User: A lysine on a strand of my target, a Bacteroidota gliding motility-associated C-terminal domain-containing protein, meets both side chain and backbone of a nanobody's CDR3 loop. What surrounds it?

Target: MIQNETEETEIRQPTFSIPNIFTPNGDNINDFFVIEQIPDIESSHLYIYNLSGRVLYEKMNYKNDWNGNHLPDGVYLYIYKFIYKGNEFIRKGTLTIKRR

Starting nanobody: QVQLQESGGGLVQAGGSLTLSCAVSGLTFSNYAFGWFRQAPGKEREFVAAIDPSGGNTYYTDSVKGRFTISRDNAKNTVFLQMNSLKPEDTAVYYCAADRGFFPQLPGREPAYDYWGQGTQVTVSS

In silico complex, binder last:
């Protein structure tokens, strides 16, 4: 019987979901930008930009409570920086706000 | 371990030229965009130039357009900044930075950059 212990001393980026669309129209379905919560996230910093590169929303330790405010329907960019098990990681993507 | 090491800084006369290099190790070079930033004493760090992973698109802050050229050499895992027609206002510490998943709309946004070098001093005298 072979005991296979993988020697993984380096912390790798965790796998979790960040959506690319939400529908903040008040129907209680996808009304917030929700990032999947996983254990061992020590802190986070969320940035939302328009397509001209201007920051529109910034939040330390994001709590899944952003409904897009007054932003028009359309495509935006997100940067999600987080500390996981003592290491900093960055996730980036597009985000569509669609109320109708 | 990822490392970005700048070199090539120094003292140069106004109107002169200087080439900065950024040697990169510990990452898959072709997957990253790279940027140059600079910080003068008492000022916030500012964007200078960026190059996408393919090398096909480059971006510059307005004050350096036509004078500075960013390039990359995938065989040497090195990023370059050619600086011509240098002015005293270009005096700063210059940093290289690496960005995985580059957005062309955000070439100068520091939060997008995963890794940073230690900086190299450029001093332009009158």
């Amino acid at each position: 019987m072979i005991q296979n212990e993988t020697e993984e001393t380096e912390i790798r980026q965790p796998t979790f979901s960040i959506p690319n669309i939400f529908t903040p129209n008040g129907d209680n379905i996808n009304d917030f930008f929700v990032i999947e919560q996983i254990p061992d996230i020590e802190s986070s910093h969320l940035y939302i930009y328009n397509l001209s590169g201007r920051v529109l929303y910034e939040k330390m330790n994001y709590k899944n409570d952003w409904n897009g405010n007054h932003l028009p329907d359309g495509v935006y960019l997100y940067i999600y920086k987080f500390i996981y098990k003592g290491n900093e990681f960055i996730r980036k993507g597009t985000l569509t706000i669609k109320r109708r | 371990q990822v490392q970005l090491q700048e070199s090539g800084g120094g003292l140069v006369q106004a109107g002169g030229s200087l080439t900065l290099s950024c040697a990169v190790s510990g990452l898959t070079f072709s997957n990253y965009a790279f940027g140059w930033f600079r910080q003068a004493p008492g000022k916030e760090r500012e964007f200078v130039a960026a190059i996408d992973p393919s090398g096909g698109n480059t971006y510059y802050t307005d004050s350096v357009k036509g004078r500075f050229t960013i390039s990359r050499d995938n065989a040497k895992n090195t990023v370059f900044l050619q600086m011509n027609s240098l002015k005293p206002e270009d005096t700063a510490v210059y940093y290289c930075a690496a960005d995985r998943g580059f957005f062309p709309q955000l070439p100068g946004r520091e939060p997008a950059y995963d890794y940073w070098g230690q900086g190299t001093q450029v001093t332009v005298s009158s």

Model: Numbering each chain sequentially, that is the target's Lys92. It forms a salt bridge with the binder's Asp99 and hydrogen bonds to the backbone of Arg100 and Ala112. Nearby, the target's strands present Tyr47, Tyr49, Leu77, Ile79 and Gly93, and a loop adds Leu51 and Gly53. All structures and outcomes here are computed, with no experimental check.

User: The binder's Phe103 rests against target Leu77, Lys92 and Gly93. What does Phe103Tyr do?

Model: It is predicted to impair binding severely, and the mutant has no reliable placement on the target. The added hydroxyl may be hard to accommodate against a largely nonpolar surface.

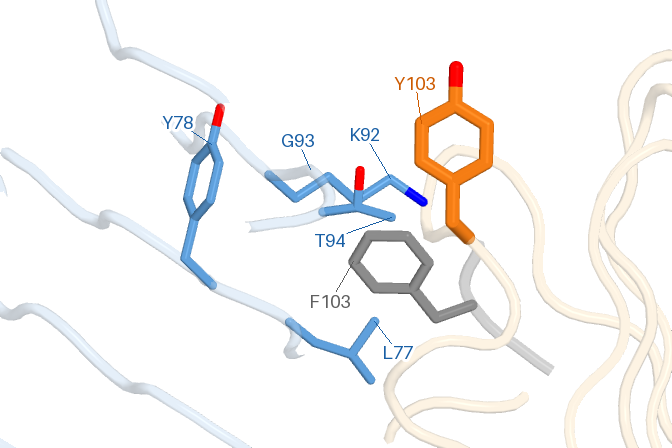
Phe103Tyr near Leu77, Lys92 and Gly93, with the old side chain gray, the new one orange and target residues blue. Dashes in these pictures mark polar contacts in a single prediction; a bond that most other predictions lack is treated as absent in the text.

User: And Phe103Ser, putting a small side chain at that same spot?

Model: A large predicted loss, again without a dependable bound structure. Serine is short and polar, so it probably cannot cover target Leu77 and the hydrocarbon stem of Lys92.

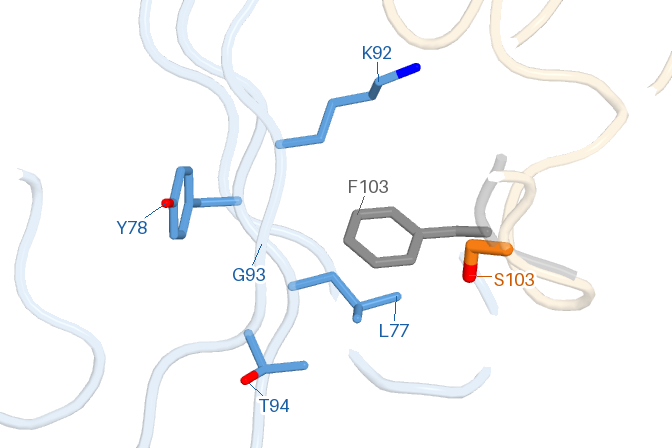
Phe103Ser beside target Leu77, Lys92 and Gly93.

User: The binder's Tyr113 only grazes target Ile90. What about Tyr113Met?

Model: That mutant is a far poorer predicted binder, with no convincing docked position. So faint a contact does not explain the result; the tyrosine may help support CDR3 itself.

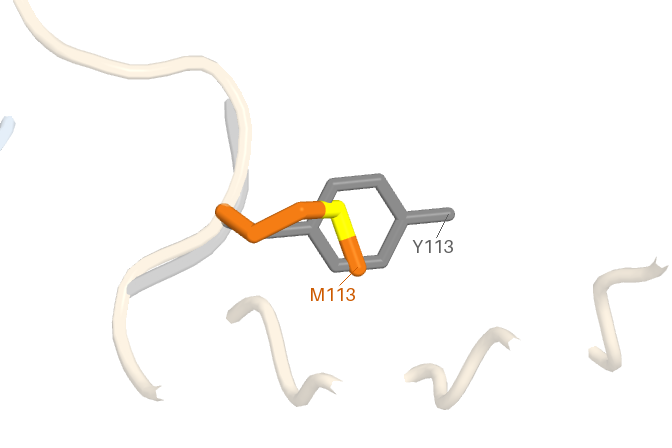
Tyr113Met overlaid on the parent's pose, with no target residue near enough to draw.

User: Pro107 has no lasting contact with the target. How does Pro107Val fare?

Model: It is predicted to improve binding, and this mutant becomes the parent sequence. Val107 makes no steady contact either, and the binder's Leu106 stops touching target Gly53. The contacts do not account for the gain, though removing proline's backbone constraint may let the loop settle more comfortably.

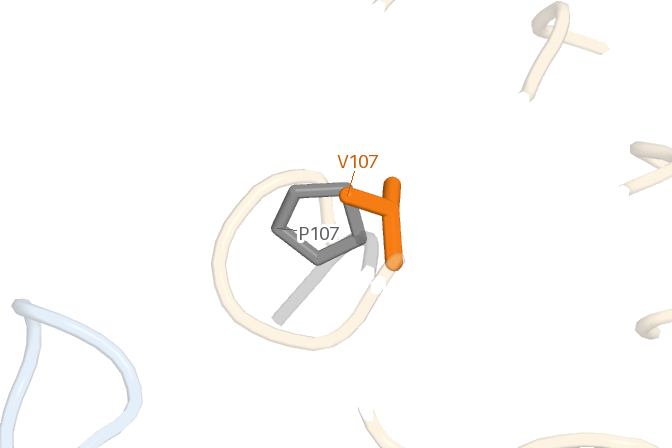
Pro107Val, with no target residue close enough to be shown.

User: Asp99 pairs with target Lys92, while Leu106 lies against target Tyr49, Leu77 and Ile79. What happens with Asp99Glu + Leu106Met?

Model: Predicted binding falls sharply. Glu99 keeps the salt bridge, and Met106 still meets Leu77 and Ile79 but loses Tyr49. The longer acid could shift the loop, or methionine could fit less snugly than branched leucine; the pair does not separate these possibilities.

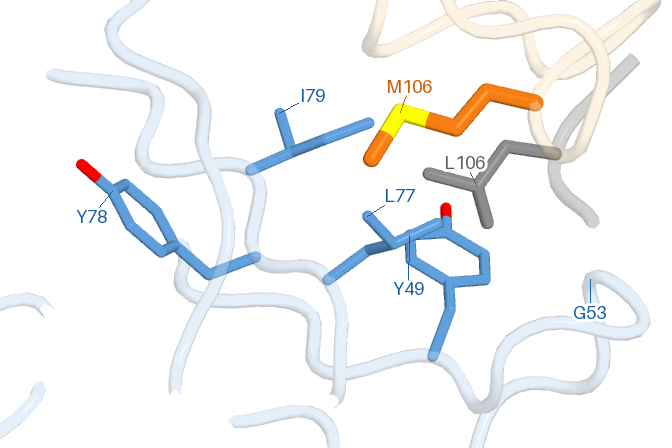
Leu106Met among target Tyr49, Leu77 and Ile79.

User: Asn31, in CDR1, makes no steady contact. Arg109 leans on target Tyr49 and hydrogen bonds to the backbone of Gly53. What about Asn31Asp + Arg109Ala?

Model: This is a better predicted binder, so both mutations join Pro107Val in the parent sequence. Ala109 still touches Tyr49 without the hydrogen bond, and Asp31 has no steady partner. Both make the binder's charge more negative, which might suit a site bearing lysines, but neither can be credited individually.

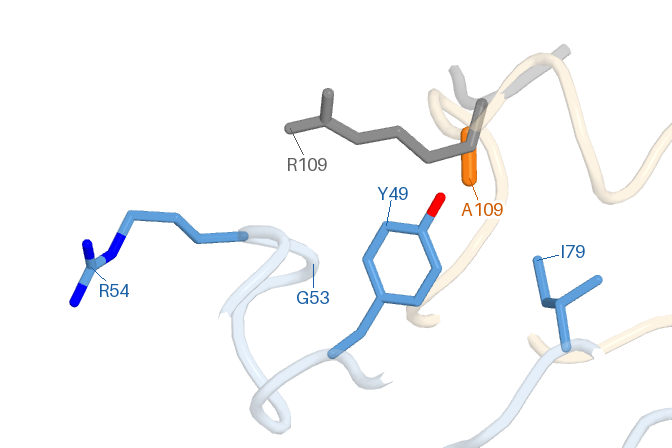
Arg109Ala near target Tyr49, Gly53 and Arg54.

User: In this parent, Pro111 sits against target Tyr47 and Ile79. How does Pro111Val compare?

Model: It brings a large predicted loss. Valine touches the same residues, so the contacts offer no explanation. Proline's ring may hold a bend in the backbone that valine cannot maintain.

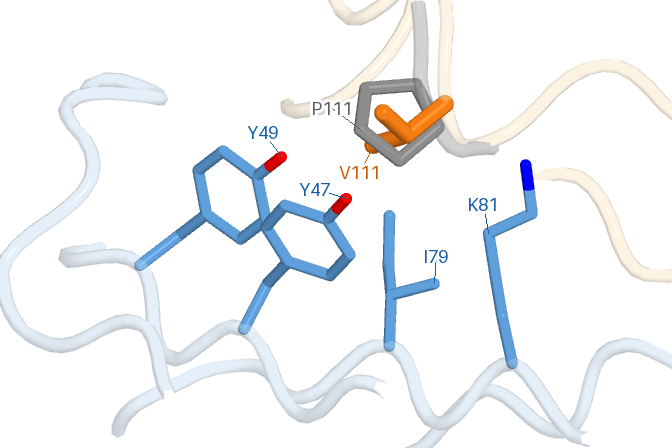
Pro111Val beside target Tyr47 and Ile79.

User: What if Pro111Ile presents a larger side chain to that tyrosine and isoleucine?

Model: It too is predicted to impair binding greatly. Ile111 retains both contacts, but a hydrogen bond that the parent makes between its Gly101 backbone and target Lys92 disappears. That suggests position 111 shapes other parts of the loop, and that hydrophobicity alone is insufficient.

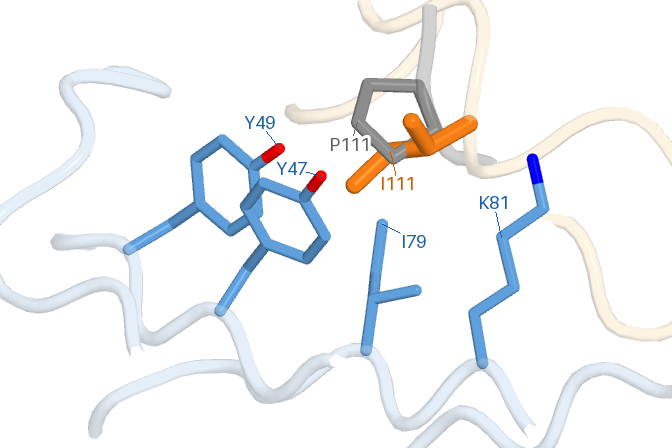
Pro111Ile with target Tyr47, Tyr49, Ile79 and Lys81.

User: Arg100 bonds to target Lys92 through its backbone, and Gln105 contacts target Leu51 and Leu77. What does Arg100Ser + Gln105Asn give?

Model: A poorer predicted binder. Ser100 only brushes Lys92, while Asn105 stays on Leu77 and hydrogen bonds to the backbone of Leu51. The new bond may not repay the lost one and the reduced packing on Leu51, though either mutation could be responsible.

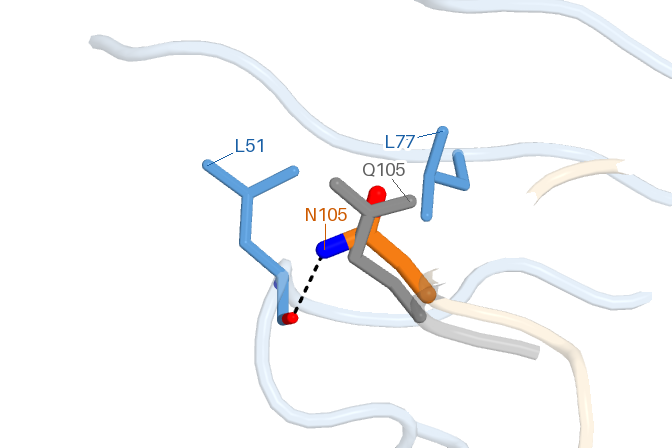
Gln105Asn next to target Leu51 and Leu77.

User: Phe103 covers target Leu77, Lys92 and Gly93, and Leu106 covers Tyr49, Leu77 and Ile79. What about Phe103Ile + Leu106Ile?

Model: Together they are predicted to impair binding. Ile103 no longer reaches Gly93, and Ile106 loses Leu77, with the other contacts intact. Isoleucine branches nearer the backbone and may cover this surface less fully, but this mutant alone cannot say at which position that matters.

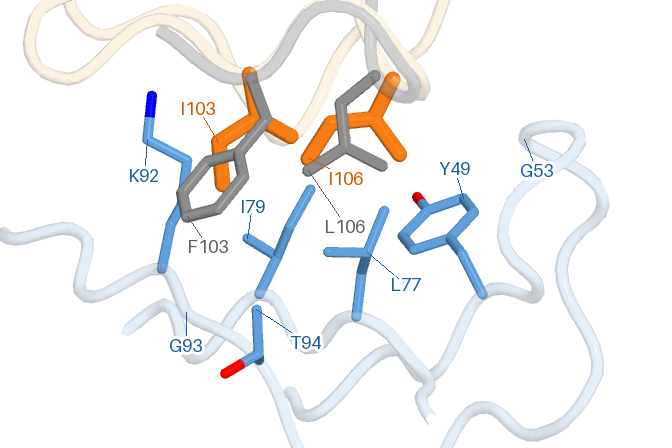
Phe103Ile + Leu106Ile against target Tyr49, Leu77, Ile79, Lys92 and Gly93.

User: Gly101 hydrogen bonds to target Lys92 through its backbone. How does Gly101Arg do?

Model: The result is a predicted loss. Arg101 keeps that bond, but its neighbor Arg100 loses its own. A side chain here may distort the backbone around the lysine, and another positive charge could also be unwelcome.

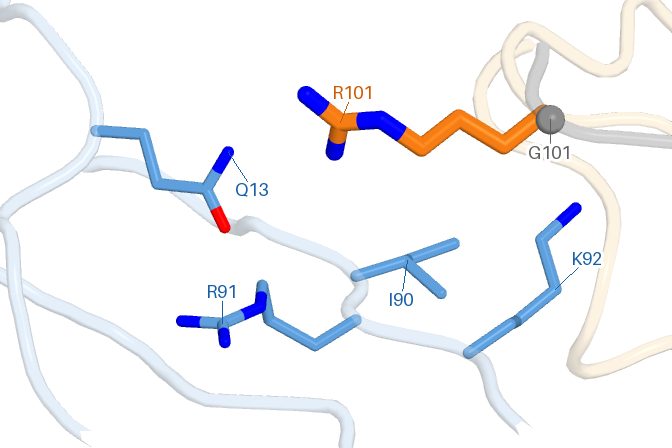
Gly101Arg near target Gln13, Ile90, Arg91 and Lys92.

User: Suppose Gly101Trp + Pro111Ile changes both that glycine by target Lys92 and the proline on Tyr47 and Ile79?

Model: The mutant is a much poorer predicted binder and finds no trustworthy position on the target. Pro111Ile already causes a large predicted loss alone, so the tryptophan's share is unclear, beyond its failure to compensate.

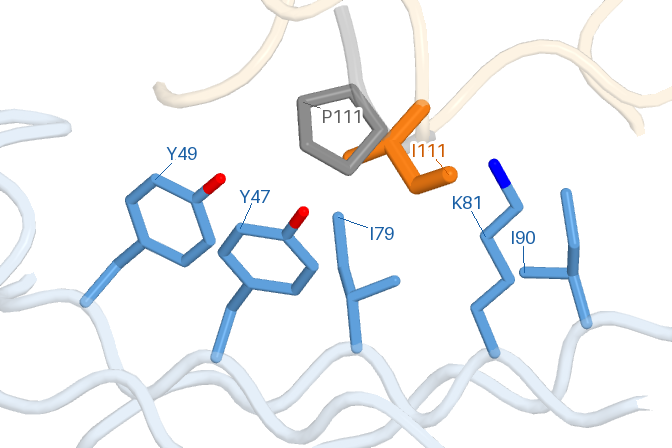
Pro111Ile near target Tyr47, Ile79 and Ile90.

User: What about Asp99Trp + Leu106Val, at the salt bridge to target Lys92 and the contact with Tyr49, Leu77 and Ile79?

Model: A large predicted loss, with the bound arrangement left uncertain. Tryptophan cannot form a salt bridge, and valine has less reach than leucine. Either change, or both, could unseat the loop.

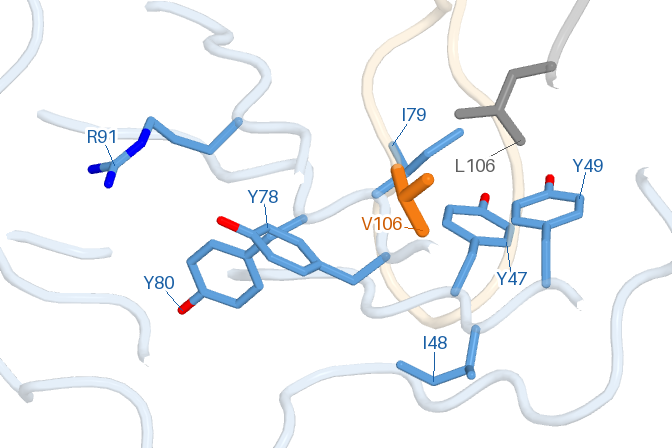
Leu106Val overlaid on the parent's pose, near target Tyr47, Tyr49 and Ile79.

User: And Leu106Glu alone, facing those same target residues, Tyr49, Leu77 and Ile79?

Model: It is predicted to impair binding heavily, and no credible complex emerges. A carboxylate on this hydrophobic patch would probably shed water without gaining a good partner in return.

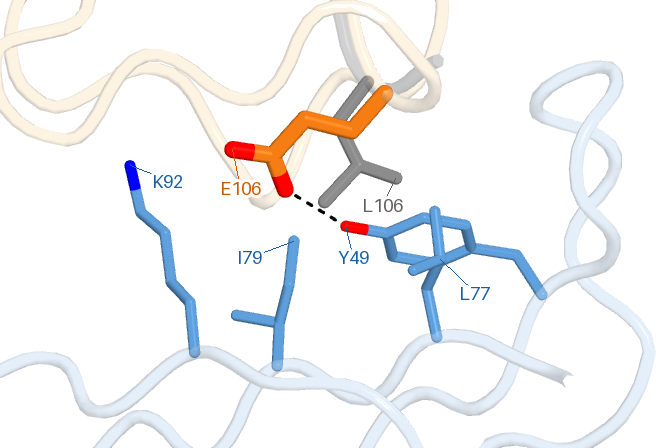
Leu106Glu amid target Tyr49, Leu77, Ile79 and Lys92.

User: What does Phe103Ile do by itself, where the ring meets target Leu77, Lys92 and Gly93?

Model: Predicted binding is essentially unchanged, and the parent sequence keeps its phenylalanine. Ile103 holds Leu77 and Lys92 while giving up Gly93, so a sizeable nonpolar side chain seems sufficient, aromatic or not. This also points to Leu106Ile, alone or in combination, as the source of the earlier pair's loss.

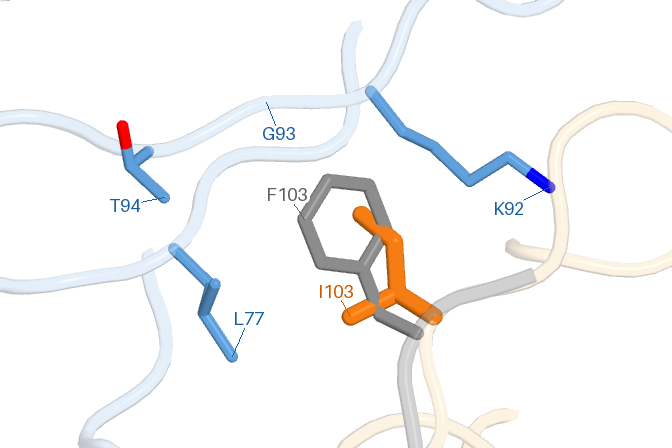
Phe103Ile beside target Leu77, Lys92 and Gly93.

User: Gln105 lies against target Leu51 and Leu77. How about Gln105Trp?

Model: It makes a far poorer predicted binder. Trp105 still touches both leucines, so the contacts leave the cause open. Its rigid, bulky ring may fit awkwardly where glutamine can flex.

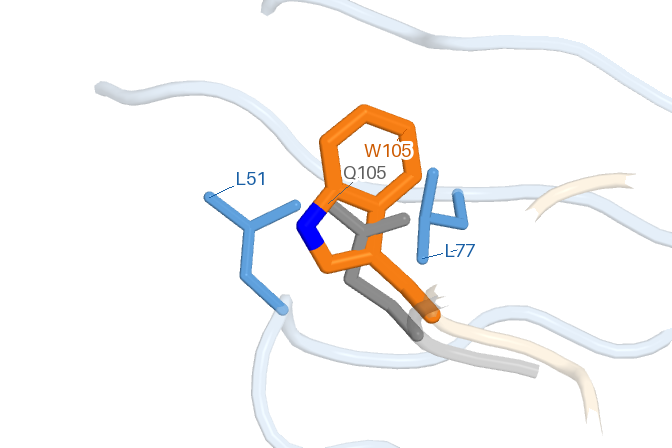
Gln105Trp alongside target Leu51 and Leu77.

User: What follows from Phe103Glu + Tyr113His, replacing the ring on target Leu77, Lys92 and Gly93 and the tyrosine that skims Ile90?

Model: A steep predicted loss, without a well-defined placement. Charge at position 103 probably clashes with the nonpolar surface, but Tyr113 was also sensitive to replacement, so both mutations are suspect.

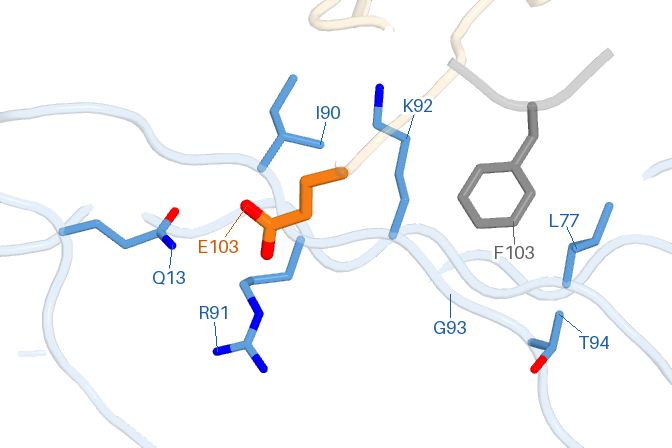
Phe103Glu overlaid on the parent's pose, near target Leu77, Lys92 and Gly93.

User: And Phe103Glu on its own, at that contact with target Leu77, Lys92 and Gly93?

Model: That is enough to impair predicted binding severely. Glu103 touches only Leu77 and forms no salt bridge with Lys92. This position apparently suits covering the lysine's stem rather than pairing with its charge.

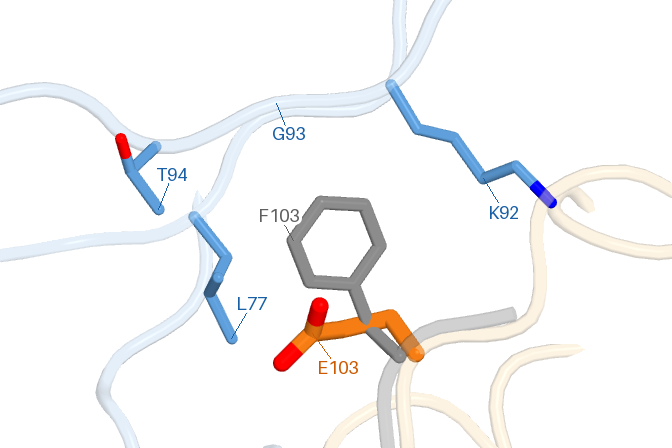
Phe103Glu with target Leu77, Lys92, Gly93 and Thr94.

User: Which design comes out best overall?

Model: The one carrying Asn31Asp + Pro107Val + Arg109Ala. It is a far better predicted binder than the starting nanobody, although confidence in its modelled interface is only moderate.

Final nanobody: QVQLQESGGGLVQAGGSLTLSCAVSGLTFSDYAFGWFRQAPGKEREFVAAIDPSGGNTYYTDSVKGRFTISRDNAKNTVFLQMNSLKPEDTAVYYCAADRGFFPQLVGAEPAYDYWGQGTQVTVSS

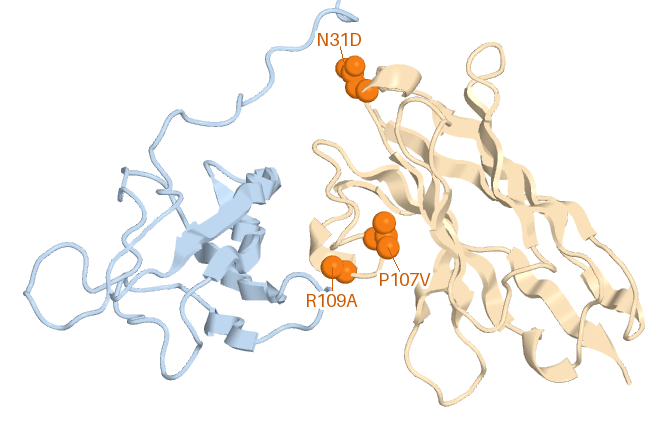
The final complex, with the target pale blue, the binder pale orange and side chains that differ from the start as orange spheres.

User: So what does this target want from a binder?

Model: The predictions favor a CDR3 that surrounds target Lys92, using Asp99 for a salt bridge and the backbone at positions 100, 101 and 112 for hydrogen bonds. Beside it, they favor nonpolar coverage: phenylalanine or isoleucine at 103 on target Leu77 and Lys92, leucine at 106 on Tyr49, Leu77 and Ile79, and proline at 111 on Tyr47 and Ile79. Glutamine suits 105, against target Leu51 and Leu77, and alanine suffices at 109, against Tyr49.

They also favor valine over proline at 107, and keeping Gly101 and Tyr113, perhaps all for the loop's shape. The changes they disfavor include polar or charged groups at 103, an acid at 106, tryptophan at 105, and replacing Pro111, even with a residue that touches the same partners.